User: The target is LptH, a lipopolysaccharide export protein from Pseudomonas aeruginosa: LPSDREQPIRVQADSAELDDKQGVAVYRGDVVVTQGSTKLTGNTVTLKQDKNGDIEVVTSVGKPAYYEQKPAPDKDVTKAYGLTIQYFVTQNRVVLIDQAKVIQEGNTFEGEKIVYDTQRQIVNAGRATGSQVTSPRPRIDMVIQPKKKAQ

The starting design is an 89-residue minibinder: SEEREAFERLTRKLEEEEDLEIRIDIIEAIIVLLMVGVLKGKEYIKSIEDMIDDAKDIAKDTDDEEVKEDAEEAIDELEELLEERKKNQ

Predicted structure:
């Protein structure tokens, strides 16, 4: 939601370690980070500040790490999974690495790496067309839901 | 540890990734793992040095100014980590 950035950031974890010199906070143990409709989970979550003290990147590691966000009032929550998730907050970008999966409006995208643009709501998955790679190579897997008819 | 497993996975991914922007993103994730203190020690010096070289090549090779700035920031962070690891004598 557009108002998510105005909401407080809340963190639940078993432990926290803060390093003011590096501008880094590390949370461990079933970590849940929320800001409005945005939610990020993992076993270890690191918040890194930029030089201005704003959150630059949130890195989550888990089996799997998880991200969700409601992109608009009339849209379903977009859900994202990966063994490593990087949320580049000011860049409006989520990078999903290893066992990546995105569920958006009932559609499922899977691959080794997925990049999600949180502002434009665009899923970028897979390699550039025409790239020549050895086997096995990363492949996109996508499931498109038929339109539902409610009575 | 999960941080060590993630470090190993990301290091392998870095070797395979061709997109320079994503390579820098992976390097940043590894930097974060090295900062969290579980992966301390001189055994990581070689990986830090290799990533410095990689980021320098990316900064030289990219035509995207944002990627170049990210690579230069990564170099600065990696050099700081490297100096910290070498001071333990």
């Amino acid at each position: 939601l557009p108002s998510d950035r105005e909401q407080p950031i809340r963190v639940q974890a078993d432990s926290a370690e803060l390093d003011d010199k590096q501008g880094v906070a590390v949370y461990r143990g079933d970590v849940v980070v929320t800001q409005g409709s945005t939610k990020l989970t993992g076993n270890t979550v690191t918040l890194k500040q930029d030089k201005n003290g704003d959150i630059e990147v949130v890195t989550s590691v888990g089996k799997p790490a998880y991200y969700e966000q409601k992109p608009a009032p009339d849209k379903d929550v977009t859900k994202a999974y990966g063994l490593t998730i990087q949320y580049f907050v000011t860049q409006n970008r989520v990078v999903l690495i290893d066992q990546a999966k995105v569920i958006q409006e009932g559609n499922t995208f899977e691959g080794e790496k997925i990049v999600y643009d949180t502002q434009r709501q665009i899923v970028n998955a897979g390699r550039a067309t025409g790239s020549q790679v050895t086997s096995p190579r990363p492949r996109i897997d996508m499931v498109i839901q038929p339109k539902k008819k409610a009575q | 540890s999960e941080e060590r497993e993630a470090f190993e996975r990301l290091t392998r991914k870095l070797e395979e990734e061709e997109d320079l922007e994503i390579r820098i993103d992976i390097i940043e994730a590894i930097i974060v793992l090295l900062m969290v203190g579980v992966l301390k020690g001189k055994e990581y010096i070689k990986s830090i040095e290799d990533m410095i070289d990689d980021a320098k090549d990316i900064a030289k090779d990219t035509d995207d100014e944002e990627v170049k700035e990210d690579a230069e920031e990564a170099i600065d962070e990696l050099e700081e980590l490297l100096e910290e690891r070498k001071k333990n004598q």

How does it sit?

Model: Its first two helices lie across the target's strands, with salt bridges around a partly nonpolar center. All structures and outcomes here are computed, without experimental confirmation.

User: Binder Glu2 in helix 1 hydrogen-bonds to target Asn43, and Glu28 in helix 2 grazes target Gln86. Do p.Glu2Ile and p.Glu28Gln damage the interface?

Model: No, predicted binding benefits, making this the current lead. Ile2 packs against target Asn43, Val61 and Lys63, while Gln28 makes only glancing contact. Added nonpolar packing may help, but neither replacement is tested alone.

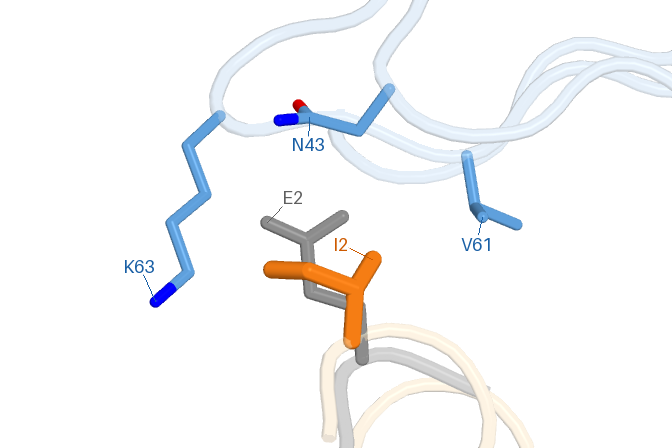
The p.Glu2Ile site, old side chain gray and new orange, with target Asn43, Val61 and Lys63 in blue. Only one of the repeated predictions is pictured each time, with dashes for its possible hydrogen bonds; some don't hold up in repeat predictions, and the text doesn't count them.

User: Binder Leu10 in helix 1 rests on target Thr84 and Ile97. Does p.Leu10Tyr strengthen the hold?

Model: No, modelled binding weakens, so leucine stays. Tyrosine meets target Leu83 and hydrogen-bonds to Asp98 in a different pose, suggesting the ring fits the original site poorly.

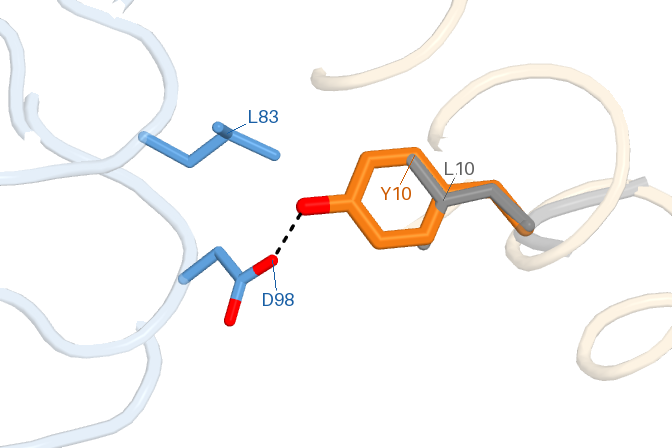
The p.Leu10Tyr site with target Leu83 and Asp98, the old binder overlaid on the new pose.

User: Binder Asp25 in helix 2 contacts target Gln86 and Phe88 and salt-bridges Arg93. Does p.Asp25Tyr hurt binding?

Model: No, it is predicted to help slightly and is kept. Tyrosine retains a backbone hydrogen bond with target Gln86, covers Phe88, Arg93 and Val95, and hydrogen-bonds to Arg93. Broader packing plausibly offsets the lost charge pair.

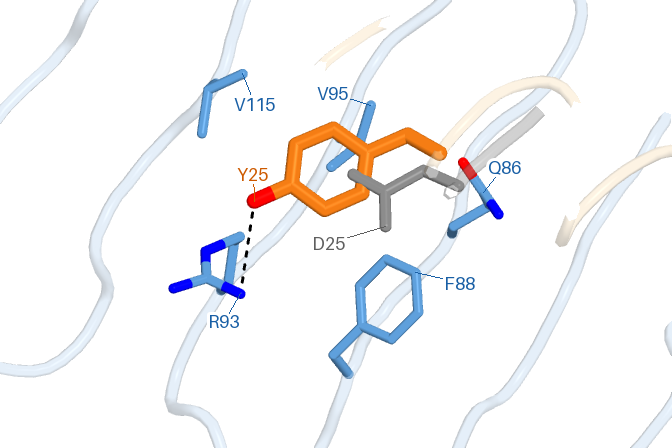
The p.Asp25Tyr site with target Gln86, Phe88, Arg93 and Val95.

User: Binder Met35 in helix 2 lies against target Gln22 and Lys48. Is binding lower or higher after p.Met35Gln?

Model: Lower, by prediction, so the current lead stands. Glutamine touches only target Gln22, and losing the packing against Lys48 may be the cost.

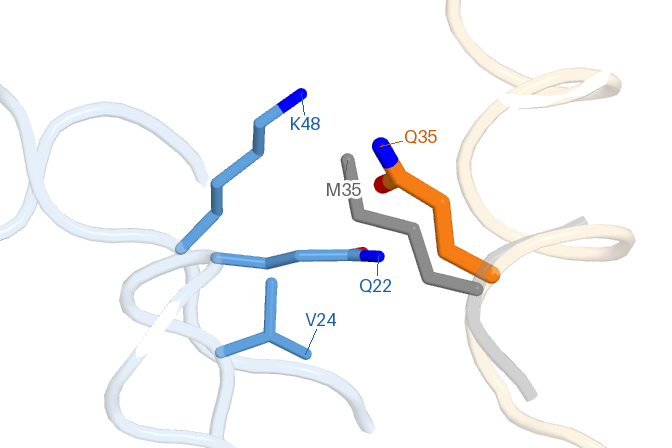
The p.Met35Gln site with target Gln22 and Lys48.

User: Binder Tyr25 covers target Phe88, Arg93 and Val95, while Ile30 in helix 2 has no lasting target contact. Do p.Tyr25Asp and p.Ile30Leu strengthen binding?

Model: No, predicted binding stays about the same, and neither is kept. Aspartate regains its salt bridge to target Arg93 but leaves Val95, perhaps a nearly even trade. Leu30 stays off the interface.

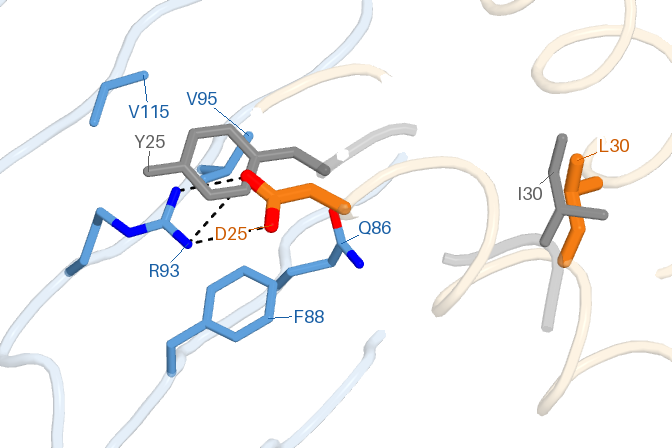
The p.Tyr25Asp and p.Ile30Leu sites with target Phe88, Arg93 and Val95.

User: Binder Leu14 in helix 1 lacks a steady target partner, and loop residue Glu17 pairs with target Lys113. Do p.Leu14Ala and p.Glu17Asn damage the interface?

Model: Yes, binding is expected to suffer, and both are dropped. Asn17 only brushes target Lys113, and Ala14 gains no partner. The lost salt bridge may matter, though the effects are not separated.

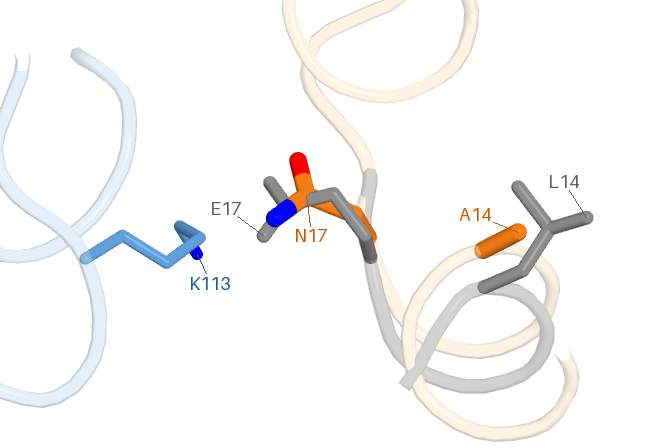
The p.Leu14Ala and p.Glu17Asn sites with target Lys113.

User: Binder Met35 touches target Gln22 and Lys48, while the binder's loop residue Leu39 sits off the interface. Do p.Met35Gln and p.Leu39Ala strengthen the hold?

Model: Yes, slightly in the prediction, and both join the current lead. Gln35 now hydrogen-bonds to both target residues. Since glutamine alone fares worse, Ala39 seems to help indirectly, without steady contact of its own.

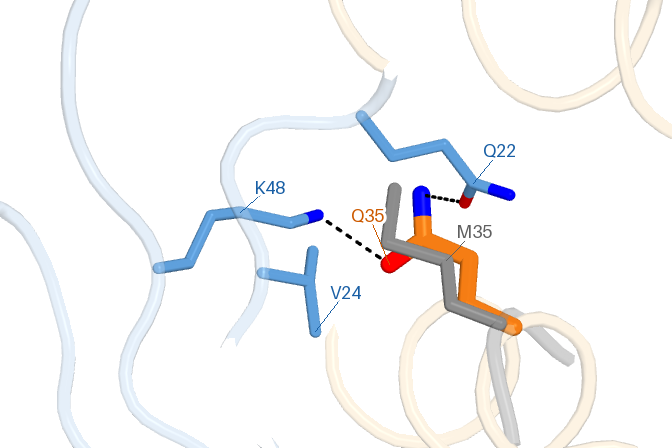
The p.Met35Gln site with target Gln22, Val24 and Lys48.

User: In helix 1, binder Glu3 contacts target Arg28 and Thr44, and binder Arg9 contacts target Leu83 and Asp98. Do p.Glu3Gln and p.Arg9Ile hurt binding?

Model: Yes, predicted binding falls sharply, and both are discarded. No reliable pose emerges, so new contacts are unknown. Removing the charges that pair with target Arg28 and Asp98 may unseat the helix.

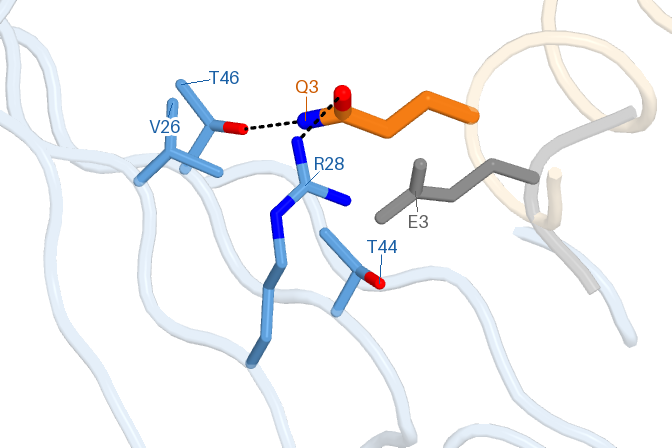
The p.Glu3Gln site with target Arg28 and Thr44.

User: Binder Lys13 in helix 1 salt-bridges target Asp98. Is binding lower or higher after p.Lys13Leu?

Model: Slightly lower, as modelled, so lysine stays. Leucine packs against target Asp98 and Glu112, an acidic patch that probably prefers a positive partner.

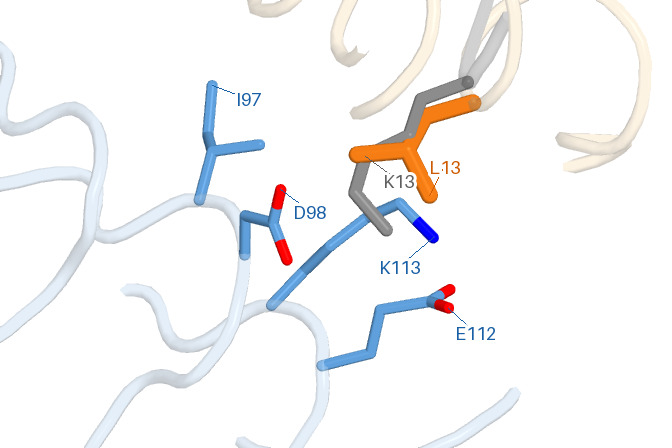
The p.Lys13Leu site with target Asp98 and Glu112.

User: Binder Glu66 in helix 4 pairs with target Arg93. Does p.Glu66Tyr strengthen binding?

Model: No, computed binding weakens, and glutamate remains. Tyrosine lies against target Lys149 and hydrogen-bonds to its backbone, apparently a poor exchange for the salt bridge.

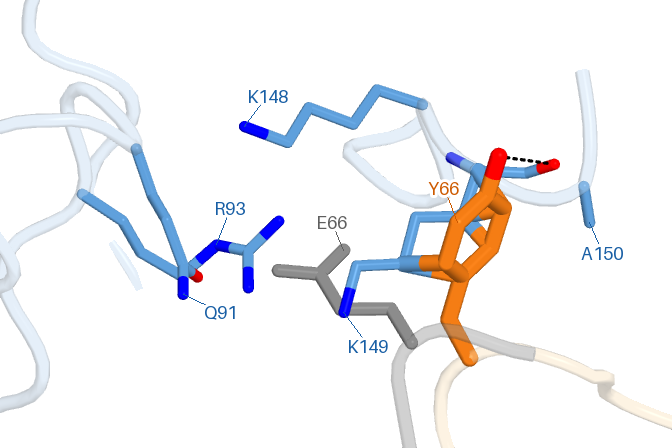
The p.Glu66Tyr site with target Arg93 and Lys149.

User: Binder Glu17 pairs with target Lys113, and Glu80 in helix 4 skims target Lys21. Do p.Glu17Tyr and p.Glu80Trp damage the interface?

Model: Yes, predicted binding suffers, so neither is kept. Tyr17 meets target Lys113, Arg127 and Ala128, while Trp80 reaches target Gln22. The added packing may not repay the lost charge pair, though either replacement could be responsible.

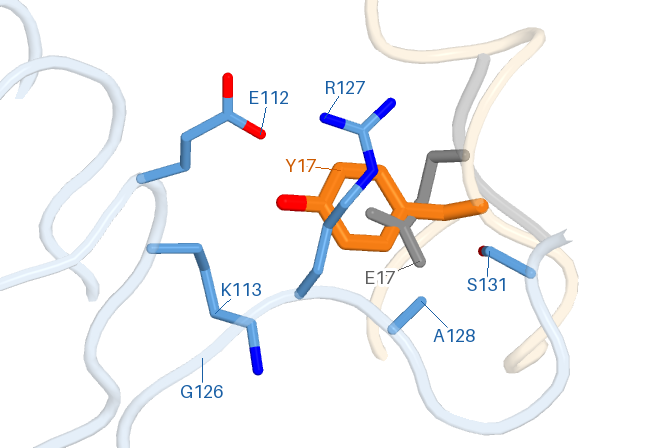
The p.Glu17Tyr site with target Lys113, Arg127 and Ala128.

User: Binder Gln28 now leans on target Phe88. Does p.Gln28Leu strengthen the hold?

Model: No, modelled binding stays roughly where it is, and glutamine remains. Leucine touches the same ring, suggesting either side chain supplies enough packing.

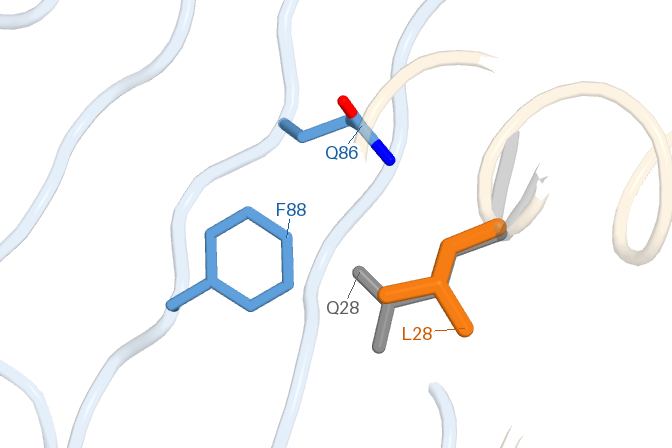
The p.Gln28Leu site with target Gln86 and Phe88.

User: Binder Ala29 in helix 2 sits against target Gln86. Does p.Ala29Asp hurt binding?

Model: Yes, it is predicted to hurt and is dropped. Aspartate hydrogen-bonds to target Thr84 and Gln86, but helix 1 loses contacts with target Val61 and Arg28. Accommodating a larger, charged group probably disturbs the fit.

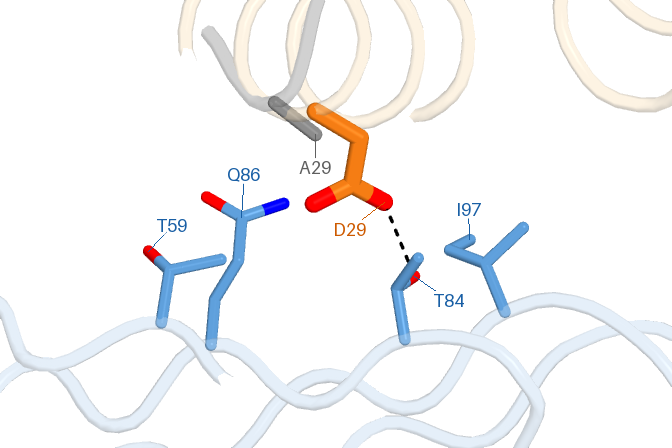
The p.Ala29Asp site with target Thr84 and Gln86.

User: Binder Glu17 salt-bridges target Lys113, and Val32 in helix 2 rests on target Thr46 and Thr59. Is binding lower or higher after p.Glu17Asp and p.Val32Asn?

Model: Far lower, by prediction, so the current lead stands. Asp17 trades the salt bridge for a backbone hydrogen bond with target Arg127. Asn32 touches both threonines and hydrogen-bonds to target Thr46. Shorter reach and the cost of burying an amide could both contribute.

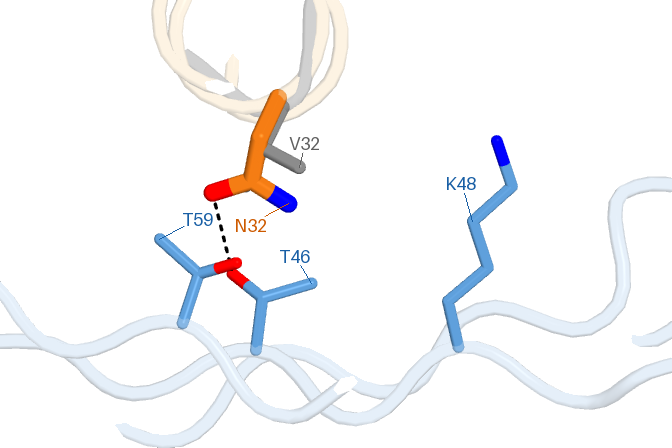
The p.Val32Asn site with target Thr46 and Thr59.

User: Binder Val36 in helix 2 touches target Val26 and has a backbone hydrogen bond with Arg28. Does p.Val36Ile strengthen binding?

Model: Yes, predicted binding strengthens, and this becomes the current lead. Isoleucine still meets target Val26, without that hydrogen bond. Its extra carbon may fill space better, though the contacts alone do not explain the gain.

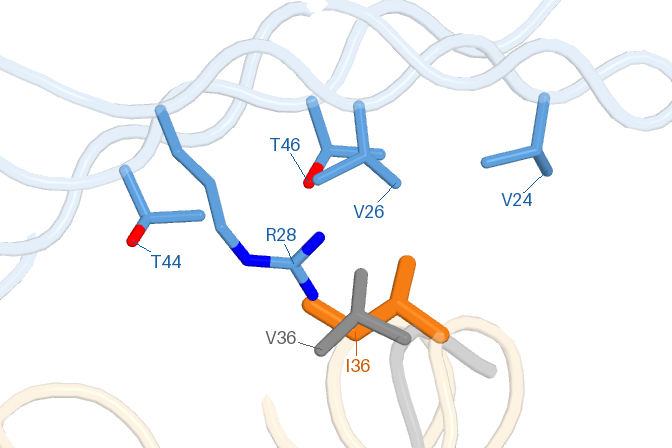
The p.Val36Ile site with target Val24, Val26 and Arg28.

User: Binder Ile2 touches target Asn43, Val61 and Lys63, and binder Tyr25 covers target Phe88, Arg93 and Val95. Do p.Ile2Glu and p.Tyr25Asp damage the interface?

Model: Yes, modelled binding suffers slightly, so this round is set aside. Glu2 hydrogen-bonds to target Asn43, and Asp25 pairs with target Arg93. Both pack less broadly, which may explain the small loss.

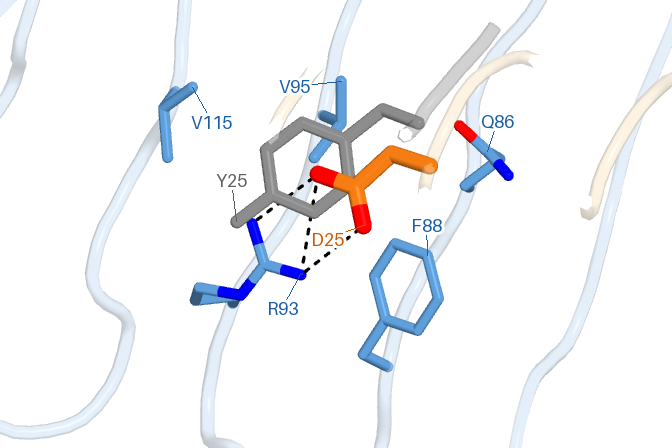
The p.Tyr25Asp site with target Phe88, Arg93 and Val95.

User: Binder Tyr25 hydrogen-bonds with target Gln86 and Arg93, and binder Gln35 with target Gln22 and Lys48. Do p.Tyr25Phe and p.Gln35Gly strengthen the hold?

Model: No, predicted binding gets far weaker, and neither is kept. Phe25 retains the ring's packing without the hydrogen bonds, while Gly35 loses steady contact. Glycine may also loosen the helix, but this round cannot divide the blame.

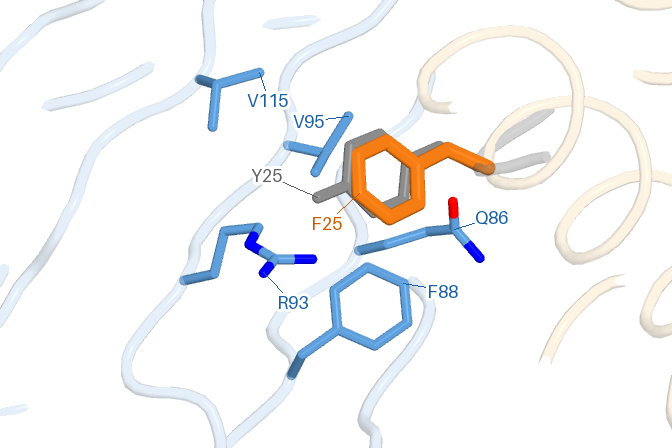
The p.Tyr25Phe site with target Phe88, Arg93 and Val95.

User: Which design comes out best?

Model: The one carrying p.Glu2Ile, p.Asp25Tyr, p.Glu28Gln, p.Met35Gln, p.Val36Ile and p.Leu39Ala: SIEREAFERLTRKLEEEEDLEIRIYIIQAIIVLLQIGVAKGKEYIKSIEDMIDDAKDIAKDTDDEEVKEDAEEAIDELEELLEERKKNQ

Its interface is confidently modelled, and its predicted binding is far better than the starting design's.

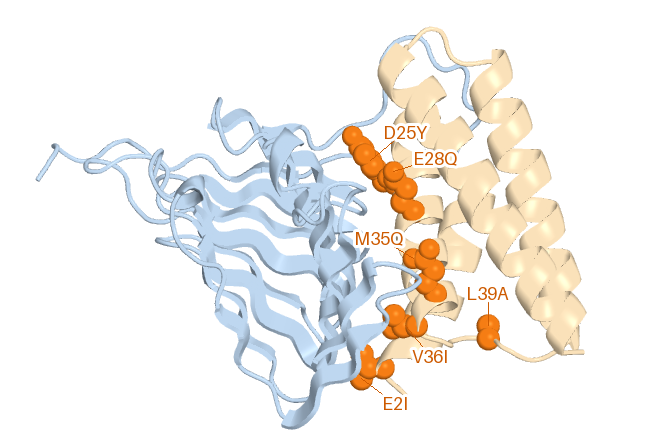
The final complex, target pale blue and binder pale orange, with changed side chains as orange spheres.

User: What does this target want from a binder?

Model: The predictions favor snug nonpolar packing bordered by matched charges. On the binder, that means leucine at 10, small alanine at 29, valine at 32 and isoleucine at 36. Tyrosine at 25 adds a little over target Phe88, Arg93 and Val95. Binder Ile2 with Gln28, and Gln35 with Ala39, are supported as pairs.

They also favor keeping binder glutamates at 3, 17 and 66 opposite target Arg28, Lys113 and Arg93, and positive side chains at binder positions 9 and 13 near target Asp98. The evidence for positions 3, 9, 17 and 32 comes only from paired replacements.

They discourage giving up those salt bridges, a bulky ring at 10, aspartate at 29 and, less certainly, a polar side chain at 32 or glycine at 35.